The surface this binder covers combines an exposed stretch of β-strand, hydrophobic side chains from neighboring helices, and loops carrying charged residues. It belongs to a putative bacterial nuclease with a PIN domain, a potential component of a toxin-antitoxin system.

Target sequence: MKLLLDQNLSRRLLPVLEEAFPGSRHVVQLGMEQASDIAIWEYAAANDFVIATRDRDFLERSVLLGHPPKILQIRLGNCGVQAVADLLLRHRVVLGEFGVDPDKAYLLLP

The starting minibinder, 65 residues long: QVSLEEAFRFSKEIMDRWLNRLANGEPLVLTGKETKIYETINAYAGSESLADLERLRRAYEDYRA

Computed backbone of the complex, before any changes:
């Protein structure tokens, strides 16, 4: 499973996630840091990314458009990069299962 | 989209499961249909400042009253 990190997540996550989630990218690396949510959505769908984000902006879009892409919403509030990384690594198995299950669309962490 | 009454009628057993998982800090993994129900209930609860657990609990309790 590879993640496309939205601008509300730190690109400093990428080195920590490389082994567990190879091929993950941040919107800054793609020049999409100011792209619309629809542009990010379409890119993720076309390139087999799961969108990782802190907010609910993709919830309504997931309901309206379905998957792909699948959405991972990280509900940890004001926390640092390490806390987010630890959360993702702690749930690596559940996230892997989510990524391959054709019936699953949206995941809330924690 | 589903109505609020329809979401709660279909989802009583689902709501109990969701509340238990959220209370235990466990991931909530949703199908497309469940995502529609979750969005509907979450929109009803309204407050962005509340944790998702408390928002869902309030919506469920309000519906039952």
């Amino acid at each position: 499973m590879k993640l496309l990190l939205d601008q509300n997540l730190s690109r400093r996550l990428l080195p920590v996630l490389e082994e567990a989630f190879p091929g993950s990218r941040h919107v800054v690396q793609l020049g999409m840091e100011q792209a619309s949510d629809i542009a990010i959505w379409e890119y993720a769908a076309a390139n087999d990314f799961v969108i990782a984000t802190r907010d609910r902006d993709f919830l309504e879009r997931s309901v309206l458009l379905g998957h792909p892409p699948k959405i991972l919403q990280i509900r940890l509030g004001n926390c640092g990069v390490q806390a987010v990384a630890d959360l993702l690594l702690r749930h690596r198995v559940v996230l892997g299962e989510f990524g391959v299950d054709p019936d699953k669309a949206y995941l809330l962490l924690p | 989209q589903v109505s609020l009454e329809e979401a709660f009628r279909f989802s009583k057993e689902i709501m109990d499961r969701w509340l238990n998982r959220l209370a235990n800090g466990e991931p909530l993994v949703l199908t497309g249909k469940e995502t529609k129900i979750y969005e509907t209930i979450n929109a009803y609860a309204g407050s962005e400042s509340l944790a998702d657990l408390e928002r869902l609990r309030r919506a469920y309790e309000d519906y039952r009253a």

The binder's short strand pairs with the target's backbone at A105, Y106 and L108, while its second helix lies against target L59, E60 and V63. Every structure and binding outcome here comes from prediction, not measurement. Each variant is built on the best design so far, the working design, and compared with it. All changes are in the binder.

We begin with T31Q/K36F/N42D. Binder T31, on the strand, rests against target D103. On the second helix, K36 touches target V63 and N42 hydrogen-bonds to target R56. This combination strongly disfavors predicted binding. No reliable bound structure emerges, and the blame can't be assigned to any one change.

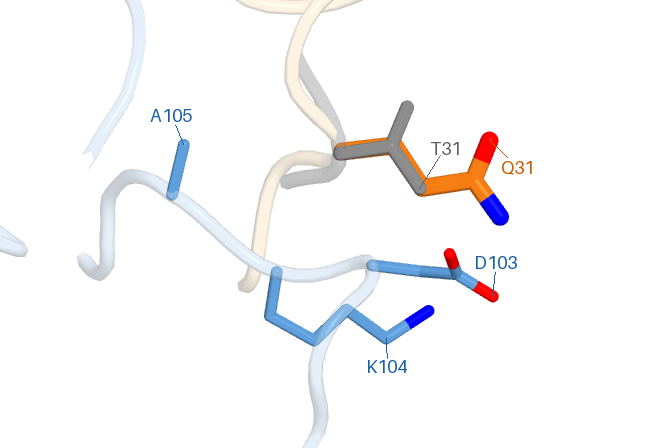
T31Q, with the old side chain in gray, the new one in orange, and target D103, K104 and A105 in blue. Throughout, dashed lines are the polar contacts of just the one model drawn; the discussion ignores those that don't recur across predictions.

Let's talk about N42S, which replaces only the asparagine bonded to target R56. It helps predicted binding and enters the working design. Serine makes a hydrogen bond to the same arginine, so the contacts don't explain the gain.

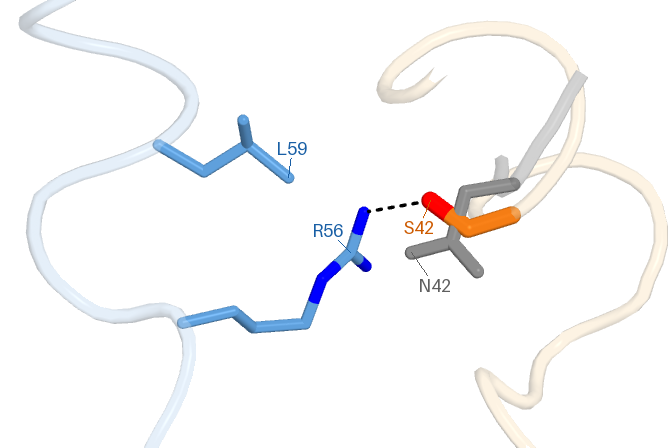
N42S beside target R56 and L59.

E39Y replaces a second-helix glutamate that lies against target L59, E60 and V63, close to E60's negative charge. For this binder, the change is predicted to be roughly neutral, and E39 stays. Tyrosine touches the same residues without the like charge, which apparently isn't enough to matter here.

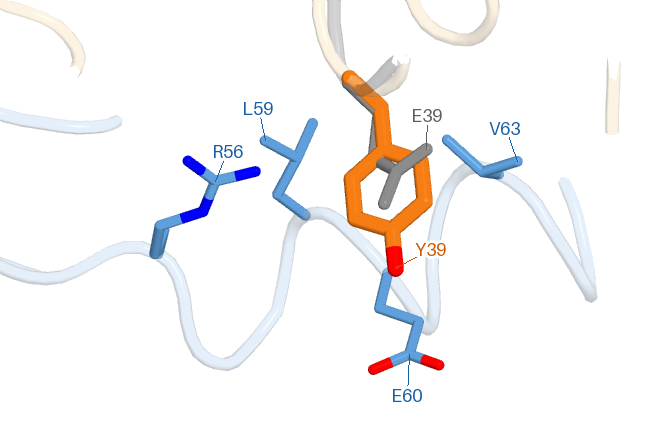
E39Y among target R56, L59, E60 and V63.

Next door, binder Y38 nestles against target L59 and L108. Once Y38H is introduced, the modelled interaction weakens. Histidine still reaches both leucines, but binder S42 loses its hydrogen bond to target R56. A smaller, more polar ring is probably a poorer cover for this greasy patch.

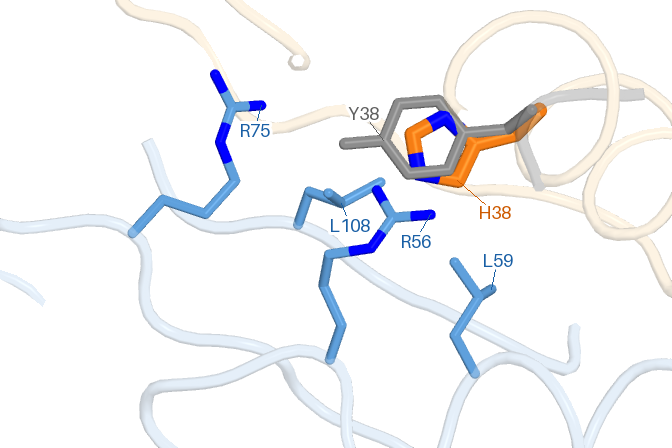
Y38H with target L59, L108, R56 and R75.

E26Q/L28F/V29I spans the binder's strand and the loop before it. E26 grazes target P110, L28 meets target L108 through both backbone hydrogen bonding and packing, and V29 sits against target F98, K104 and L107. Together, these changes heavily disfavor predicted binding, leaving no convincing complex. Extra bulk may disturb the strand pairing, though no change is tested alone.

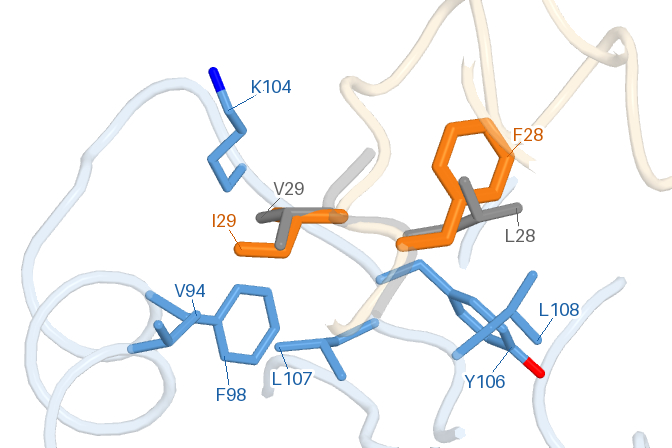
V29I and L28F near target F98, K104, L107 and L108.

Consider T31S, at the strand's end, where threonine now only skims target D103, K104 and A105. It makes little difference to predicted binding and isn't kept. Serine skims the same residues, suggesting that threonine's methyl group contributes little.

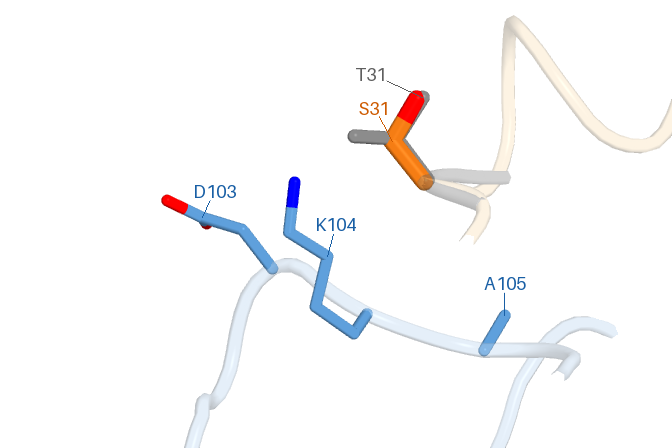
T31S beside target D103, K104 and A105.

G25I changes a binder loop glycine that lightly brushes target P110. For this binder, it greatly hinders predicted binding, and the bound arrangement becomes uncertain. Glycine allows backbone angles and tight spacing that β-branched isoleucine handles poorly, and the loop may need that freedom to position the strand.

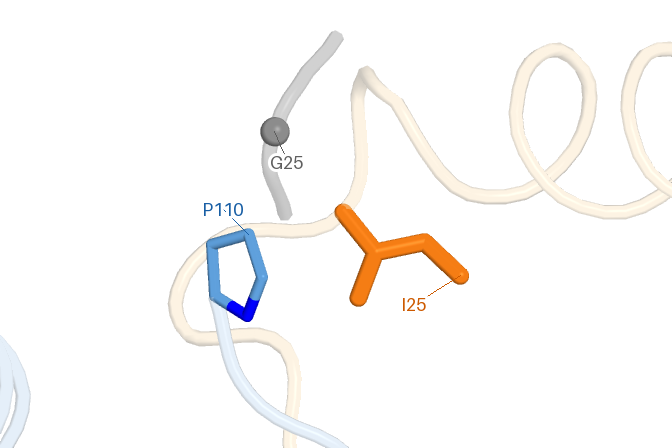
G25I near target P110, overlaid on the earlier design's pose.

E39D shortens the binder glutamate facing target L59, E60 and V63. With it in place, the modelled interaction remains about the same, so E39 stays. Aspartate keeps touching L59 and V63, avoids the like charge of E60 and forms a salt bridge with target R56. The cost of stripping water from those charges may offset the benefit.

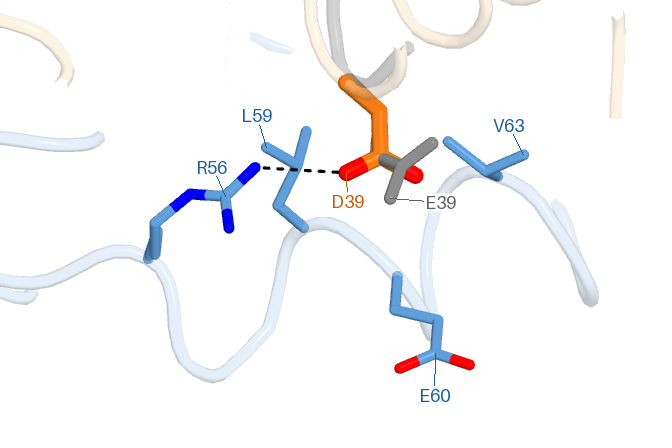
E39D among target R56, L59, E60 and V63.

L28N alters the strand leucine that pairs with and leans on target L108. This change within the binding region strongly disfavors predicted binding, with no dependable placement for the binder. Asparagine has the same backbone groups to offer, so the pairing probably needs hydrophobic support from the side chain too.

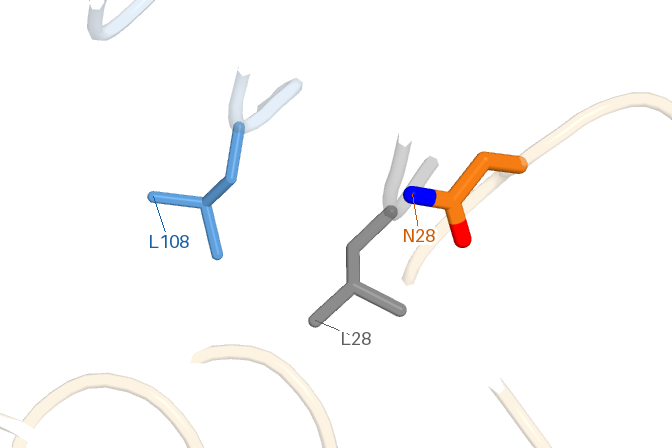
L28N and target L108, superimposed on the earlier design's pose.

Let's turn to L30Q. Binder L30 hydrogen-bonds through its backbone to target A105 and Y106, and presses against Y106. The change badly hurts predicted binding, and no clear complex results. A polar amide is likely a poor substitute for leucine beside the target's aromatic ring.

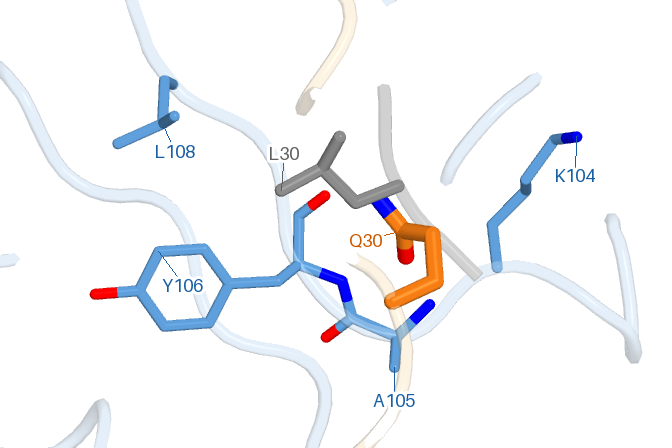
L30Q near target A105, Y106 and L108, overlaid on the earlier design's pose.

In E26T/V29T/E48Y, the original E26 grazes target P110 and V29 contacts target F98, K104 and L107. Binder E48, in a later loop, lies against target R56 in a salt bridge and hydrogen-bonds to target Q73 and, through a backbone group, R75. For this binder, the combination severely hinders predicted binding, leaving its position unresolved. Losing the charge at 48 or adding polarity at 29 could each be responsible.

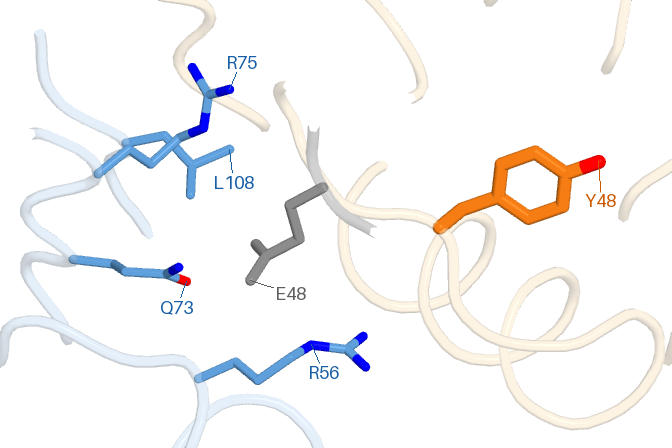
E48Y with target R56, Q73 and R75, laid onto the earlier design's pose.

T31Y returns to the threonine that skims target D103, K104 and A105. Once it is introduced, the modelled interaction weakens sharply, and there is no trustworthy structure to inspect. Since serine is tolerated here, the strand's end may simply lack room for a large ring.

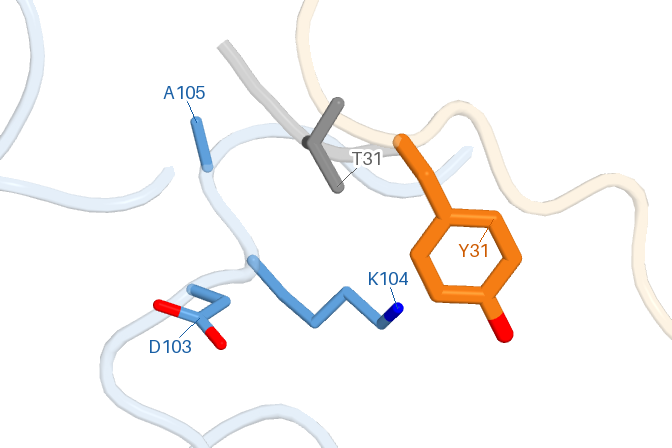
T31Y by target D103, K104 and A105, overlaid on the earlier design's pose.

S42Y replaces the second-helix serine bonded to target R56. It has an essentially neutral influence on predicted binding, and serine stays. Tyrosine retains the hydrogen bond and also lies along R56, while binder E48 gains a salt bridge with target R75. Added contacts don't always add up to a better design.

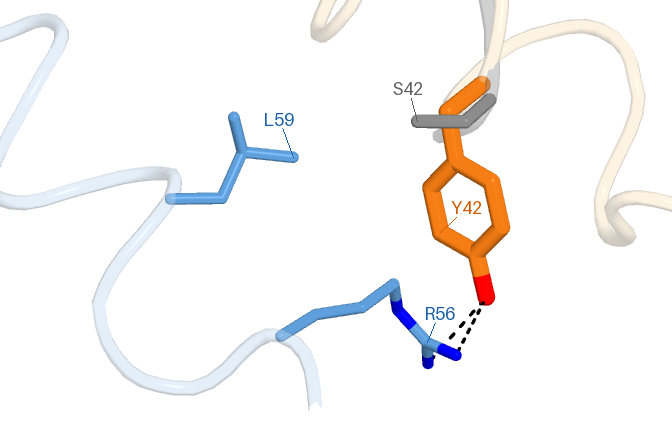
S42Y beside target R56 and L59.

Let's talk about L19E, on the binder's first helix, where leucine has no consistent contact with the target. It helps predicted binding and joins N42S in the working design. Glutamate forms a salt bridge with target R75, and binder L22 now settles against target R75, L108 and P110. The charge pair plausibly draws this helix into the interface.

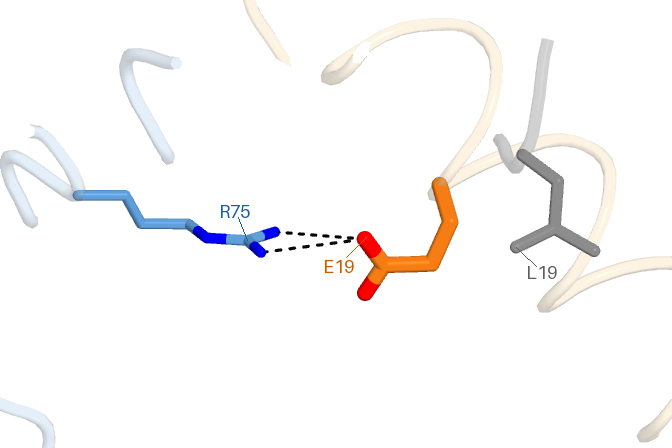
L19E and target R75.

L28M puts methionine in place of the strand leucine paired with target L108. For this binder, it hinders predicted binding. Both backbone bonding and packing with L108 survive at this position, but binder L30 loses its own contact with L108. Leucine's branched shape may organize this cluster better than a flexible chain, even a hydrophobic one.

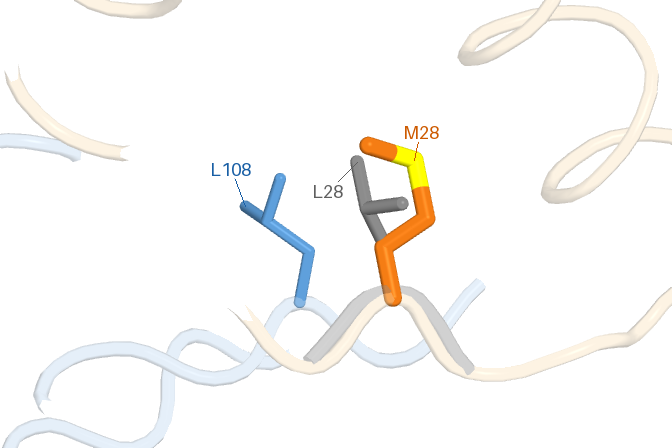
L28M and target L108.

T31S comes up again, with threonine now resting on target D103. Once it is introduced, the modelled interaction persists largely unaltered, so the working design stays as it is. Serine makes only glancing contact with target D103, K104 and A105, which suggests the closer packing is dispensable.

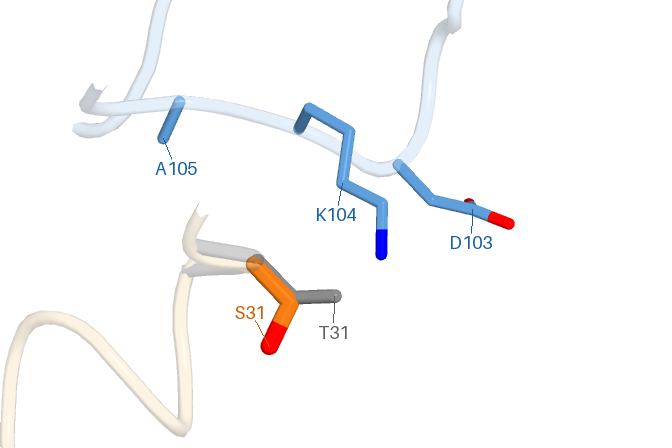
T31S near target D103, K104 and A105.

F10R/T31S/E39Y combines changes across the binder. F10, on the first helix, has no lasting target contact. T31 touches target D103, and E39 lies on target L59 and V63 near the like charge of E60. The combination strongly favors predicted binding, and all three changes are carried forward.

Y39 covers target L59, E60 and V63 and hydrogen-bonds to E60, replacing a likely repulsion. S31 makes only light contact, and R10 has no steady target partner. It is tempting to credit the tyrosine, but E39Y alone is neutral in an earlier design, as is T31S, and F10R is never tried alone. The gain could reflect an indirect effect of R10 or cooperation between changes.

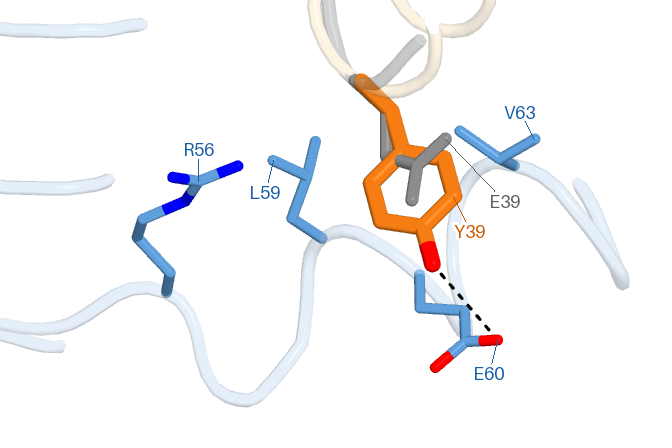
E39Y with target R56, L59, E60 and V63.

Now take G25V/V29I/S42T. Binder G25 brushes target H91 and P110, V29 sits against target F98, K104 and L107, and S42 by now only grazes target R56. The set badly hurts predicted binding and yields no credible complex. It echoes G25I in putting a β-branched residue in the loop, although the other changes may contribute.

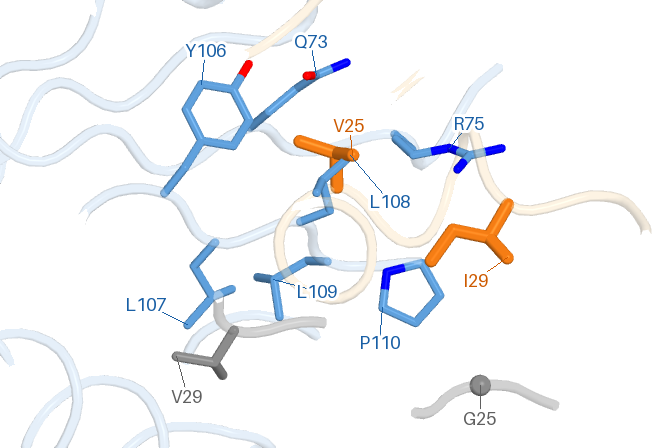
V29I and G25V near target L107, L108, L109 and P110, overlaid on the earlier design's pose.

L22H changes the first-helix leucine lying against target R75, L108 and P110. Once it is introduced, the modelled interaction weakens greatly. Histidine still touches L108 and hydrogen-bonds to the backbone of P110, and binder Y38 gains contact with target Y106. However, binder E19 loses its salt bridge to R75, and binder L30 and Y38 both lose contact with L108. The polar ring seems to unsettle the whole hydrophobic cluster.

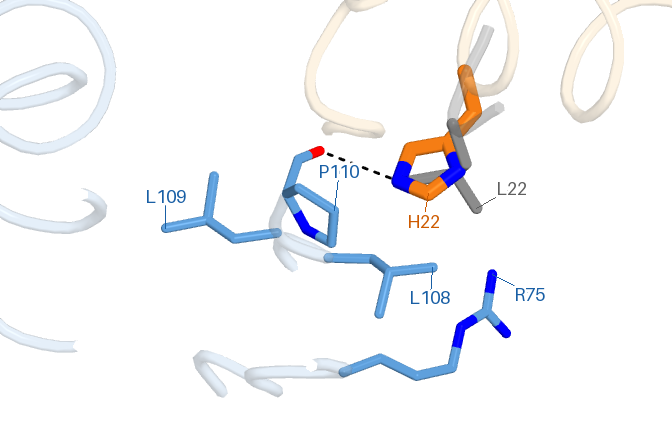
L22H among target R75, L108, L109 and P110.

The best design overall carries F10R/L19E/T31S/E39Y/N42S and is predicted to bind far better than the starting one, with a confidently modelled interface.

Its sequence: QVSLEEAFRRSKEIMDRWENRLANGEPLVLSGKETKIYYTISAYAGSESLADLERLRRAYEDYRA

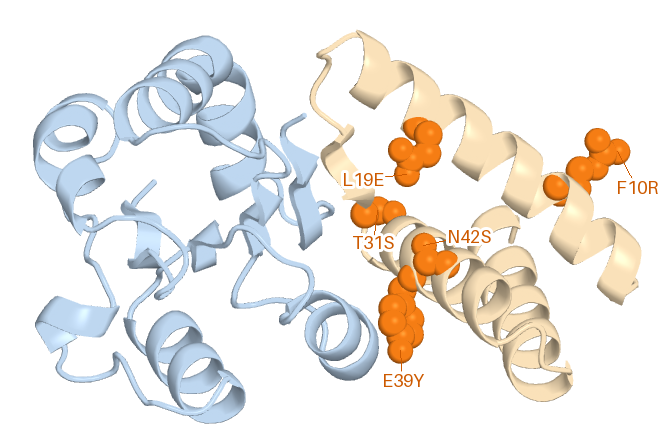
The final complex, with the target in pale blue, the binder in pale orange, and side chains that differ from the start as orange spheres.

So what does this target want? The predictions favor a short hydrophobic binder strand paired with the target's backbone at A105, Y106 and L108. Leucine is preferred at binder positions 28 and 30, with V29 facing target F98 and L107, and P27, never varied, resting on target H91, V94 and L109. Target L108 is the hub, surrounded by binder L22, L28, L30 and Y38.

Around that core, the predictions favor a glutamate at binder position 19 to meet target R75, and serine over asparagine at 42, where tyrosine does about as well. Binder Y38 and Y39 cover the target helix around L59, though Y39 shows a benefit only in the variant that also brings R10 and S31.

The things to avoid, by these predictions, are polar replacements for binder leucines 22, 28 and 30, methionine at 28, histidine at 38, a large ring at 31, and a branched side chain in place of G25. A new hydrogen bond or salt bridge appears worthwhile only if the packing around target L108 stays intact.